# Minibinder design review: glutamine--fructose-6-phosphate transaminase

The starting design is an 82-residue minibinder that pairs two of its strands with target strands and lays a helix across nearby hydrophobic residues. The target is glutamine--fructose-6-phosphate transaminase (isomerizing) from Gammaproteobacteria, possibly a single domain of it. All structures and binding effects here are computed, not measured.

Target: MVFRGLLDNPFEVREGLLESGYPYLQTDGSLVYNSINRYLSIEGIEPLEAIKIALPRLNGRFAIMALVAQGNLLIAARRGCELALSLHEEGYYFSSEAQVLSTFSKNVIQLEEGTPAVLRFVKP

Starting design: GRKTYKVPDDDGDLEVEADDIPEEDREQYASQALELLRAIKKHMPKAKAKLILEKNKDGEIALHLAIRFSPGQLPELFIIAN

Binder strand 4 pairs with the target around Tyr92 and Phe94, and strand 5 with target Val118 and Arg120. Helix 1 covers target Val2, Met65 and Leu67. Each trial changes binder residues in the incumbent, the best design so far, and is compared with it.

## Trial 1: Leu36→Ile, His64→Phe

Predicted affinity falls sharply. In helix 1, Ile36 keeps target Val2 and Met65 but trades Ala66 for Met1. In strand 4, Phe64 gains hydrophobic contacts but cannot make histidine's hydrogen bond to target Ser95. Either change could be responsible.

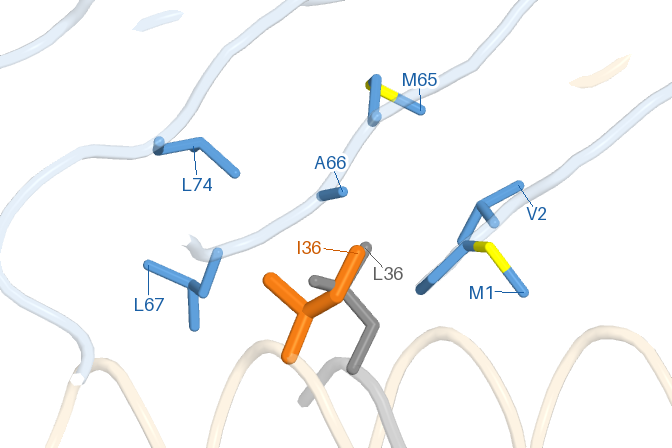
Leu36→Ile beside target Val2, Met65 and Ala66, with the old side chain gray, the new one orange and target residues blue. The close-ups each come from a single predicted structure, whose polar contacts are dashed; the text counts only contacts that most of the models share.

## Trial 2: Tyr29→Arg, Arg68→Trp

Predicted binding is about the same, and the incumbent stays. Helix residue 29 stops touching target Arg4. Trp68, in strand 4, loses the hydrogen bond to target Glu89 but keeps one to Tyr93 and packs against it, which may compensate.

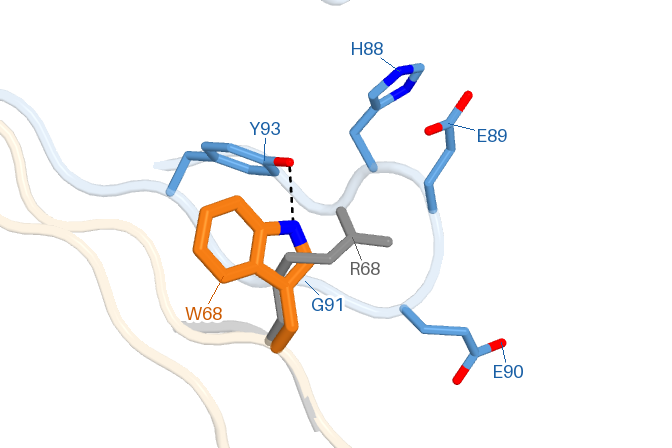
Arg68→Trp near target Glu89, Gly91 and Tyr93.

## Trial 3: Glu35→Asp, Leu36→His, Pro71→Ala, Phe78→Tyr

The calculation strongly disfavors this set. His36 loses target Met65, while Tyr78 retains phenylalanine's contacts and positions 35 and 71 hardly participate. A polar ring on a hydrophobic patch is the likeliest cost.

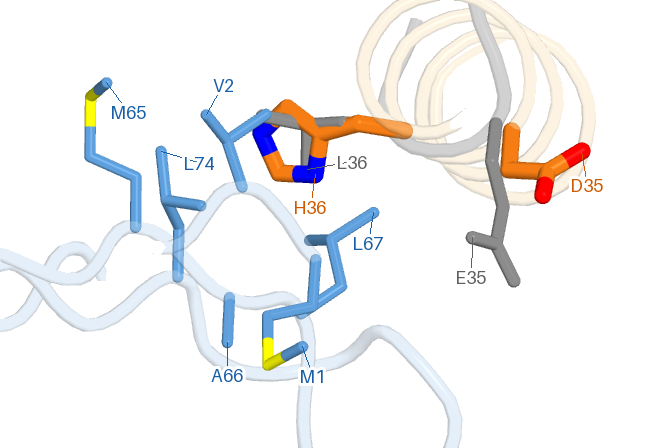
Leu36→His and Glu35→Asp near target Met1, Val2 and Met65.

## Trial 4: Gly1→Met, Gln32→Glu, Ala62→Val, Ile80→Tyr

Predicted binding is weaker. Glu32 lacks glutamine's amide donor and loses the hydrogen bond to the target's Phe3 backbone. Tyr80 gains a hydrogen bond to target Lys52 but gives up Ile51, Pro116 and Val118, suggesting a poor fit. Contacts at positions 1 and 62 are unchanged.

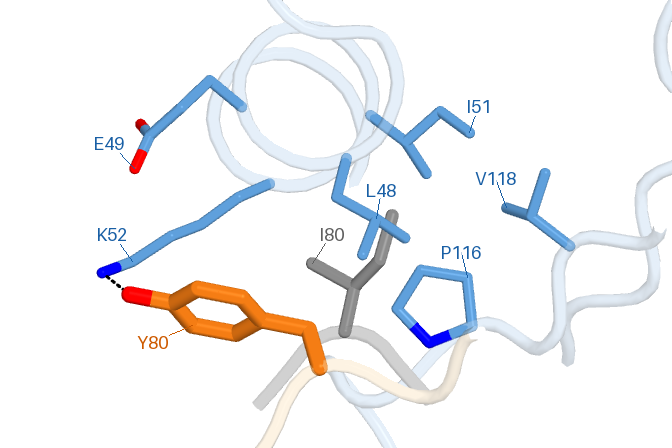
Ile80→Tyr among target Leu48, Ile51, Lys52 and Pro116.

## Trial 5: Leu36→Trp, Glu60→Ile, Arg68→Thr, Leu77→Phe

Predicted affinity drops steeply. Trp36 leaves target Met65 and Ala66, and Phe77, in strand 5, leaves Tyr92. Both find other partners, but their bulk may disturb the fit. Thr68 loses arginine's hydrogen bonds, and position 60 remains peripheral.

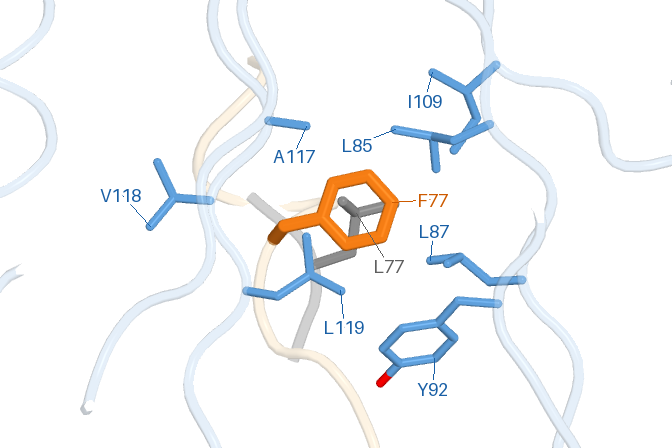
Leu77→Phe near target Leu85, Tyr92 and Leu119.

## Trial 6: Gln32→Lys, Glu76→Trp

Predicted binding is far weaker, and the complex cannot be placed reliably. Gln32 had bonded to target Phe3, and Glu76 had paired its backbone with Arg120. Adding positive charge at one site and replacing an acid with a bulky ring at the other could each hurt.

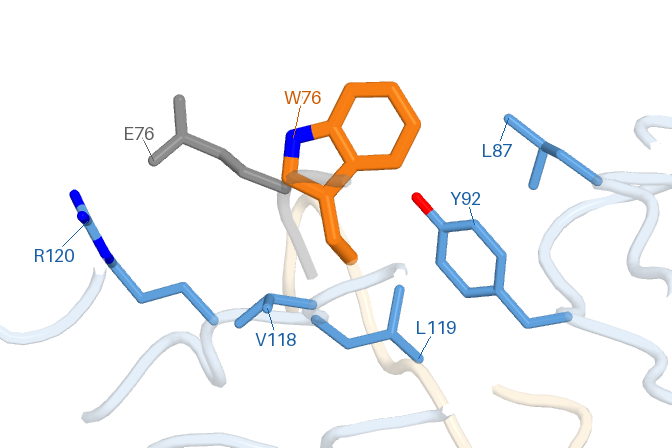
Glu76→Trp, overlaid on the earlier design's pose, near target Tyr92 and Arg120.

## Trial 7: Ile61→Lys, Leu63→Phe, Ile67→Val, Glu76→Ser

The calculation disfavors these changes. Strand 4 keeps its backbone bonds, and Phe63 extends its packing to target Phe3, Arg4 and Leu83. However, binder Gln32 loses its contacts, perhaps displaced by the ring, and Ser76 no longer pairs with target Arg120.

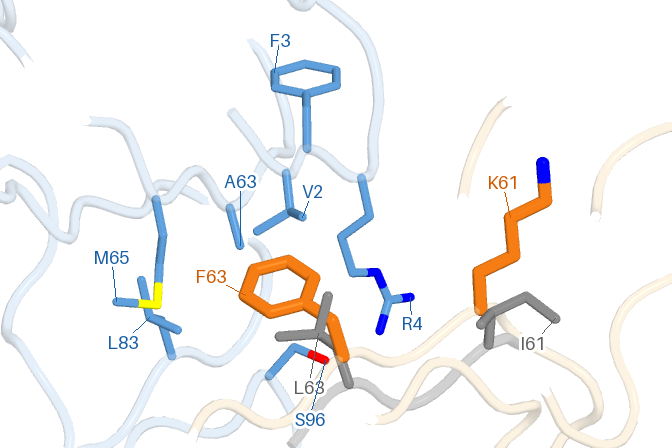
Leu63→Phe and Ile61→Lys near target Val2, Phe3, Arg4 and Met65.

## Trial 8: Ala66→Pro, Arg68→Asn

Predicted affinity rises, making this the new incumbent. Pro66 rests on target Tyr93 as alanine did, while Asn68 gives up the hydrogen bonds to Glu89 and Tyr93. These contacts do not explain the gain. Proline may stiffen strand 4, and helix 1 picks up hydrogen bonds to target Met1 and Gly71.

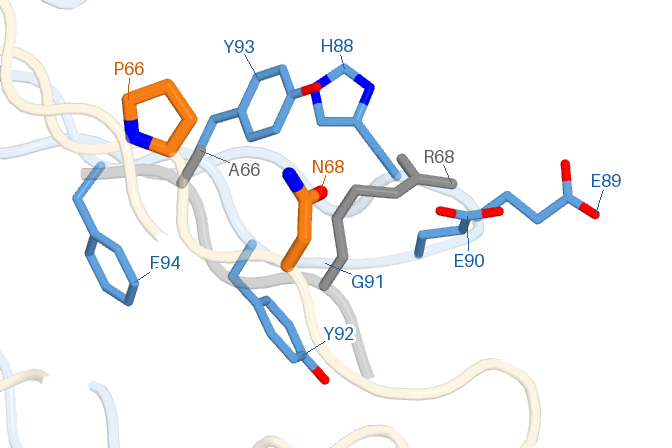
Arg68→Asn and Ala66→Pro along target Glu90, Gly91 and Tyr93.

## Trial 9: Asp25→Glu, Asp58→Asn

Predicted binding is stronger, and both changes carry forward. Neither helix residue 25 nor loop residue 58 holds a steady target contact before or after, so any effect is presumably indirect.

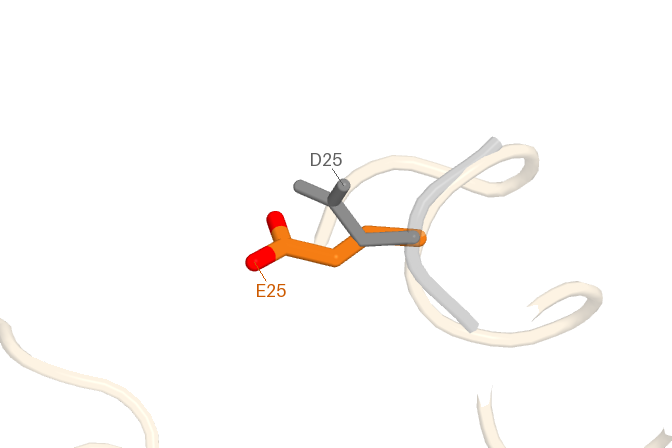
Asp25→Glu, with no target residue close enough to draw.

## Trial 10: Gln32→Leu, Leu36→Arg

Predicted affinity falls heavily, with no dependable binding pose. Leucine cannot supply the hydrogen bond to target Phe3, and arginine brings charge to the hydrophobic patch around Val2 and Met65. Both plausibly loosen helix 1.

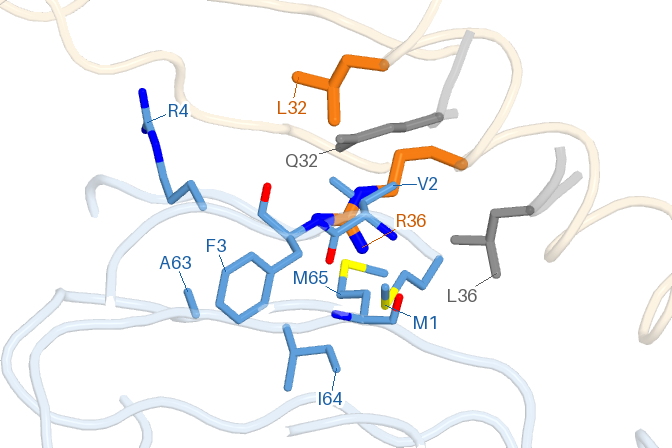
Leu36→Arg and Gln32→Leu, overlaid on the earlier design's pose, near target Val2, Phe3 and Met65.

## Trial 11: Glu15→Val, Lys55→Pro

Predicted affinity is essentially unchanged, so neither change is kept. Both strand positions lack steady target contacts, and only minor packing shifts appear elsewhere.

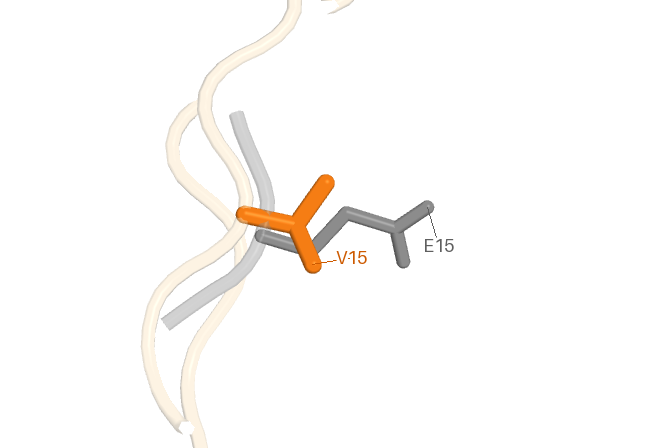
Glu15→Val, with no target residue within drawing range.

## Trial 12: Phe69→Gln, Glu76→Ala

This pair is strongly disfavored by the calculation, and the binder's placement becomes uncertain. In the incumbent, loop residue Phe69 packs against target Phe121 and Glu76 forms a salt bridge with Arg120. Losing both the ring and the charge probably undermines this region.

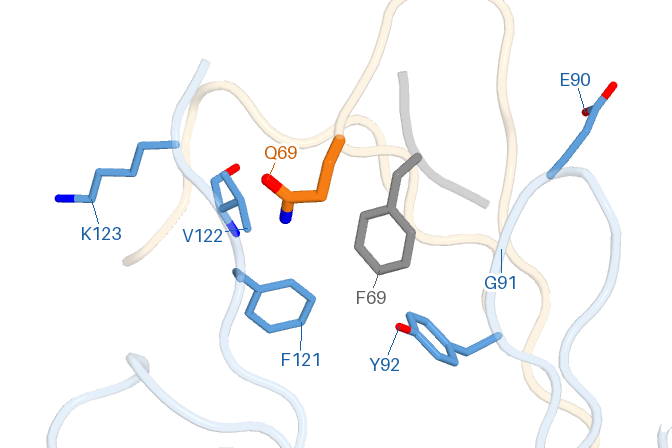
Phe69→Gln near target Glu90, Tyr92 and Phe121.

## Trial 13: Ile40→Ala, Met44→Phe, Glu76→Leu, Ile80→Leu

Predicted binding is much weaker. Ala40 loses most of its packing on target Leu67 and Phe121, and Phe44 loses Val122. Leu76 keeps the backbone pairing but not the salt bridge. Leu80 retains only target Leu48, suggesting that side-chain shape matters there as well as hydrophobicity.

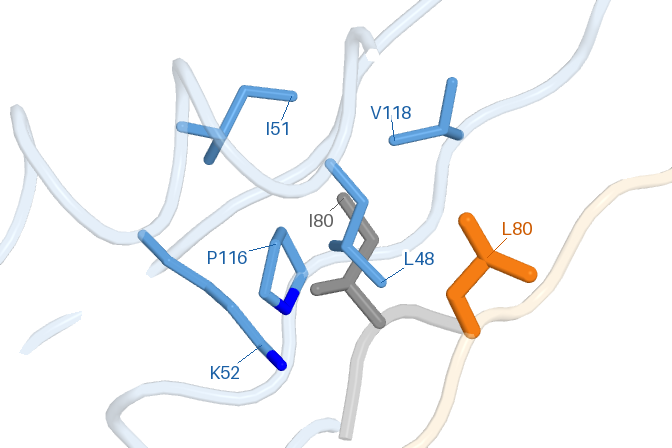
Ile80→Leu near target Leu48, Ile51 and Val118.

## Trial 14: Glu15→Val, Pro22→Ser, Met44→Asp, Asn56→Arg

The calculation favors this set, and all four changes enter the incumbent. In strand 3, Arg56 replaces a hydrogen bond to target Glu97 with a salt bridge, a plausible though not isolated source of the gain. Asp44 abandons target Phe121 and Val122, while positions 15 and 22 stay out of contact.

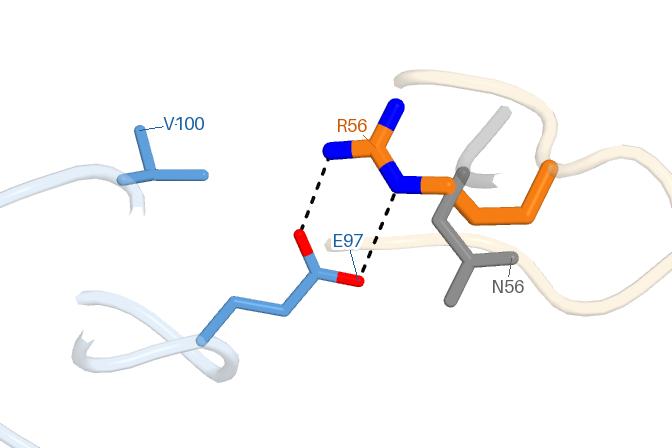
Asn56→Arg beside target Glu97 and Val100.

## Trial 15: Arg56→Lys, Phe69→Ala, Leu74→Val, Glu76→Asp

Predicted affinity falls a long way. Lys56 preserves the salt bridge to target Glu97, and Ala69 its backbone bond to Glu90. Asp76, however, loses the bridge to target Arg120, probably for lack of reach. In the preceding loop, Val74 and Pro75 lose their packing and hydrogen bond, respectively, to target Tyr92.

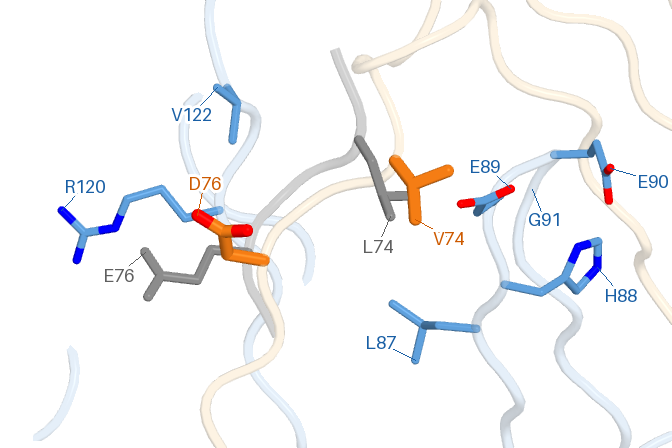
Leu74→Val and Glu76→Asp near target Leu87, Gly91 and Arg120.

## Trial 16: Pro66→Lys, Asn68→Pro, Phe78→Pro, Ile80→Tyr

Predicted binding weakens greatly. Pro78 has no backbone NH and loses the strand pairing with target Val118, while Tyr80 holds only Leu48. Contacts at positions 66 and 68 hardly differ, so damage to strand 5 and its end is the likelier cause.

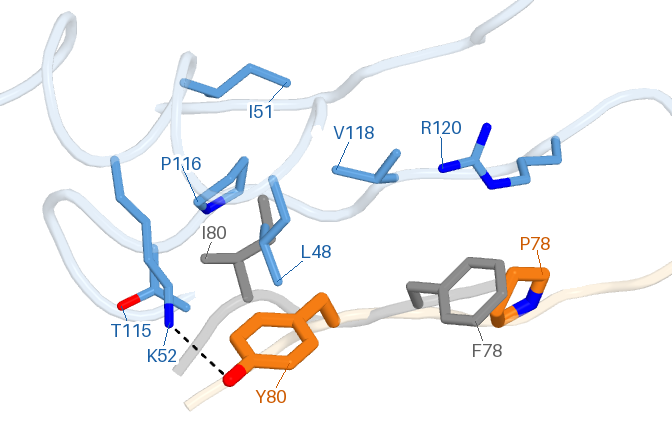
Ile80→Tyr and Phe78→Pro near target Leu48, Pro116 and Val118.

## Trial 17: Tyr29→Leu, Phe69→Leu

Predicted affinity falls. Leu29 packs against target Arg4, which tyrosine only grazed, and Leu69 adds contacts with Gly91 and Tyr92. Binder Leu74 meanwhile loses target Glu90 and Tyr92, so the loop may be settling less well.

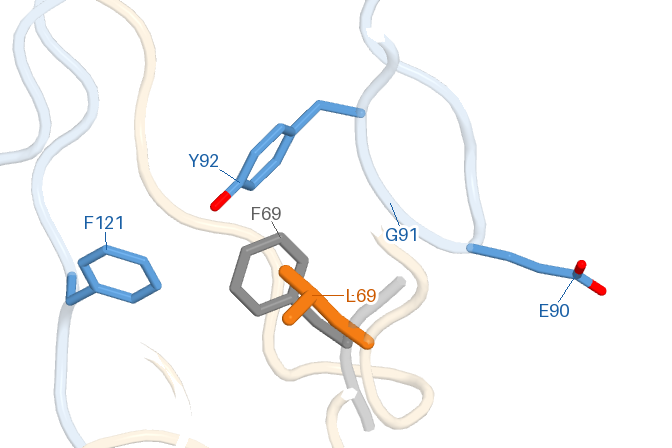
Phe69→Leu near target Gly91, Tyr92 and Phe121.

## Trial 18: Pro66→Ile, Leu77→Val

Predicted binding is weaker. Ile66 still touches target Tyr93 but lacks proline's backbone restraint. The shorter Val77 gains target Leu87 while losing Leu85 and Ala117, and may underfill the site.

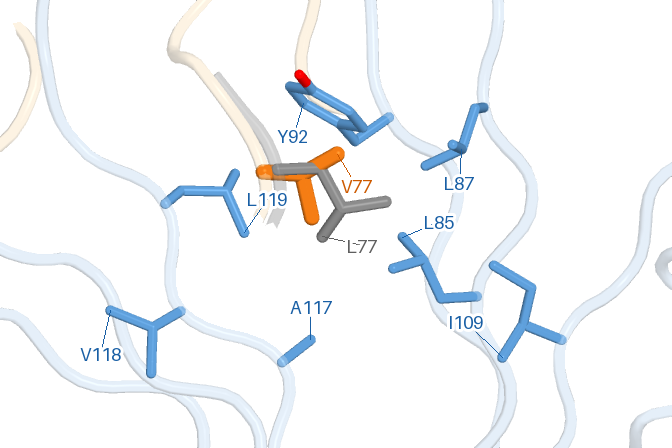
Leu77→Val among target Leu85, Leu87, Ala117 and Leu119.

## The resulting design

The best design comes from trial 14. It carries Glu15→Val, Pro22→Ser, Asp25→Glu, Met44→Asp, Asn56→Arg, Asp58→Asn, Ala66→Pro and Arg68→Asn. Its predicted binding is far stronger than the starting design's, and its interface is modelled with confidence.

Final design: GRKTYKVPDDDGDLVVEADDISEEEREQYASQALELLRAIKKHDPKAKAKLILEKRKNGEIALHLPINFSPGQLPELFIIAN

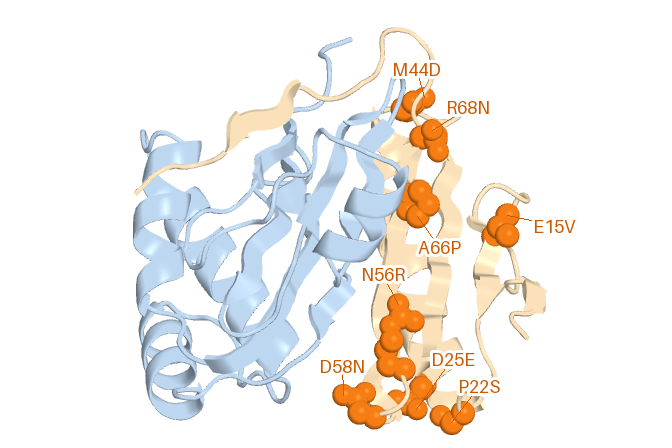
The final complex, with the target pale blue, the binder pale orange and side chains that differ from the start as orange spheres.

## What this target wants

Because changes always came in groups, preferences at single positions are inferences. The predictions favor intact backbone pairing along binder strands 4 and 5, with well-fitted aliphatic side chains: Leu36 on target Val2 and Met65, Leu77 on Leu85 and Leu119, and Ile80 among Leu48, Ile51 and Val118. Every trial replacing one of these three is disfavored, as is every trial replacing Phe69 in the connecting loop.

Among polar residues, the predictions favor the amide of Gln32 at the target's Phe3 backbone, Glu76 opposite target Arg120, and Arg56 opposite target Glu97. Proline suits binder position 66, and positions 44 and 68 can give up their contacts. The calculations argue against charge or bulk at 36, tyrosine at 80, a shorter or neutral residue at 76, and proline at 78, where the backbone must pair with the target.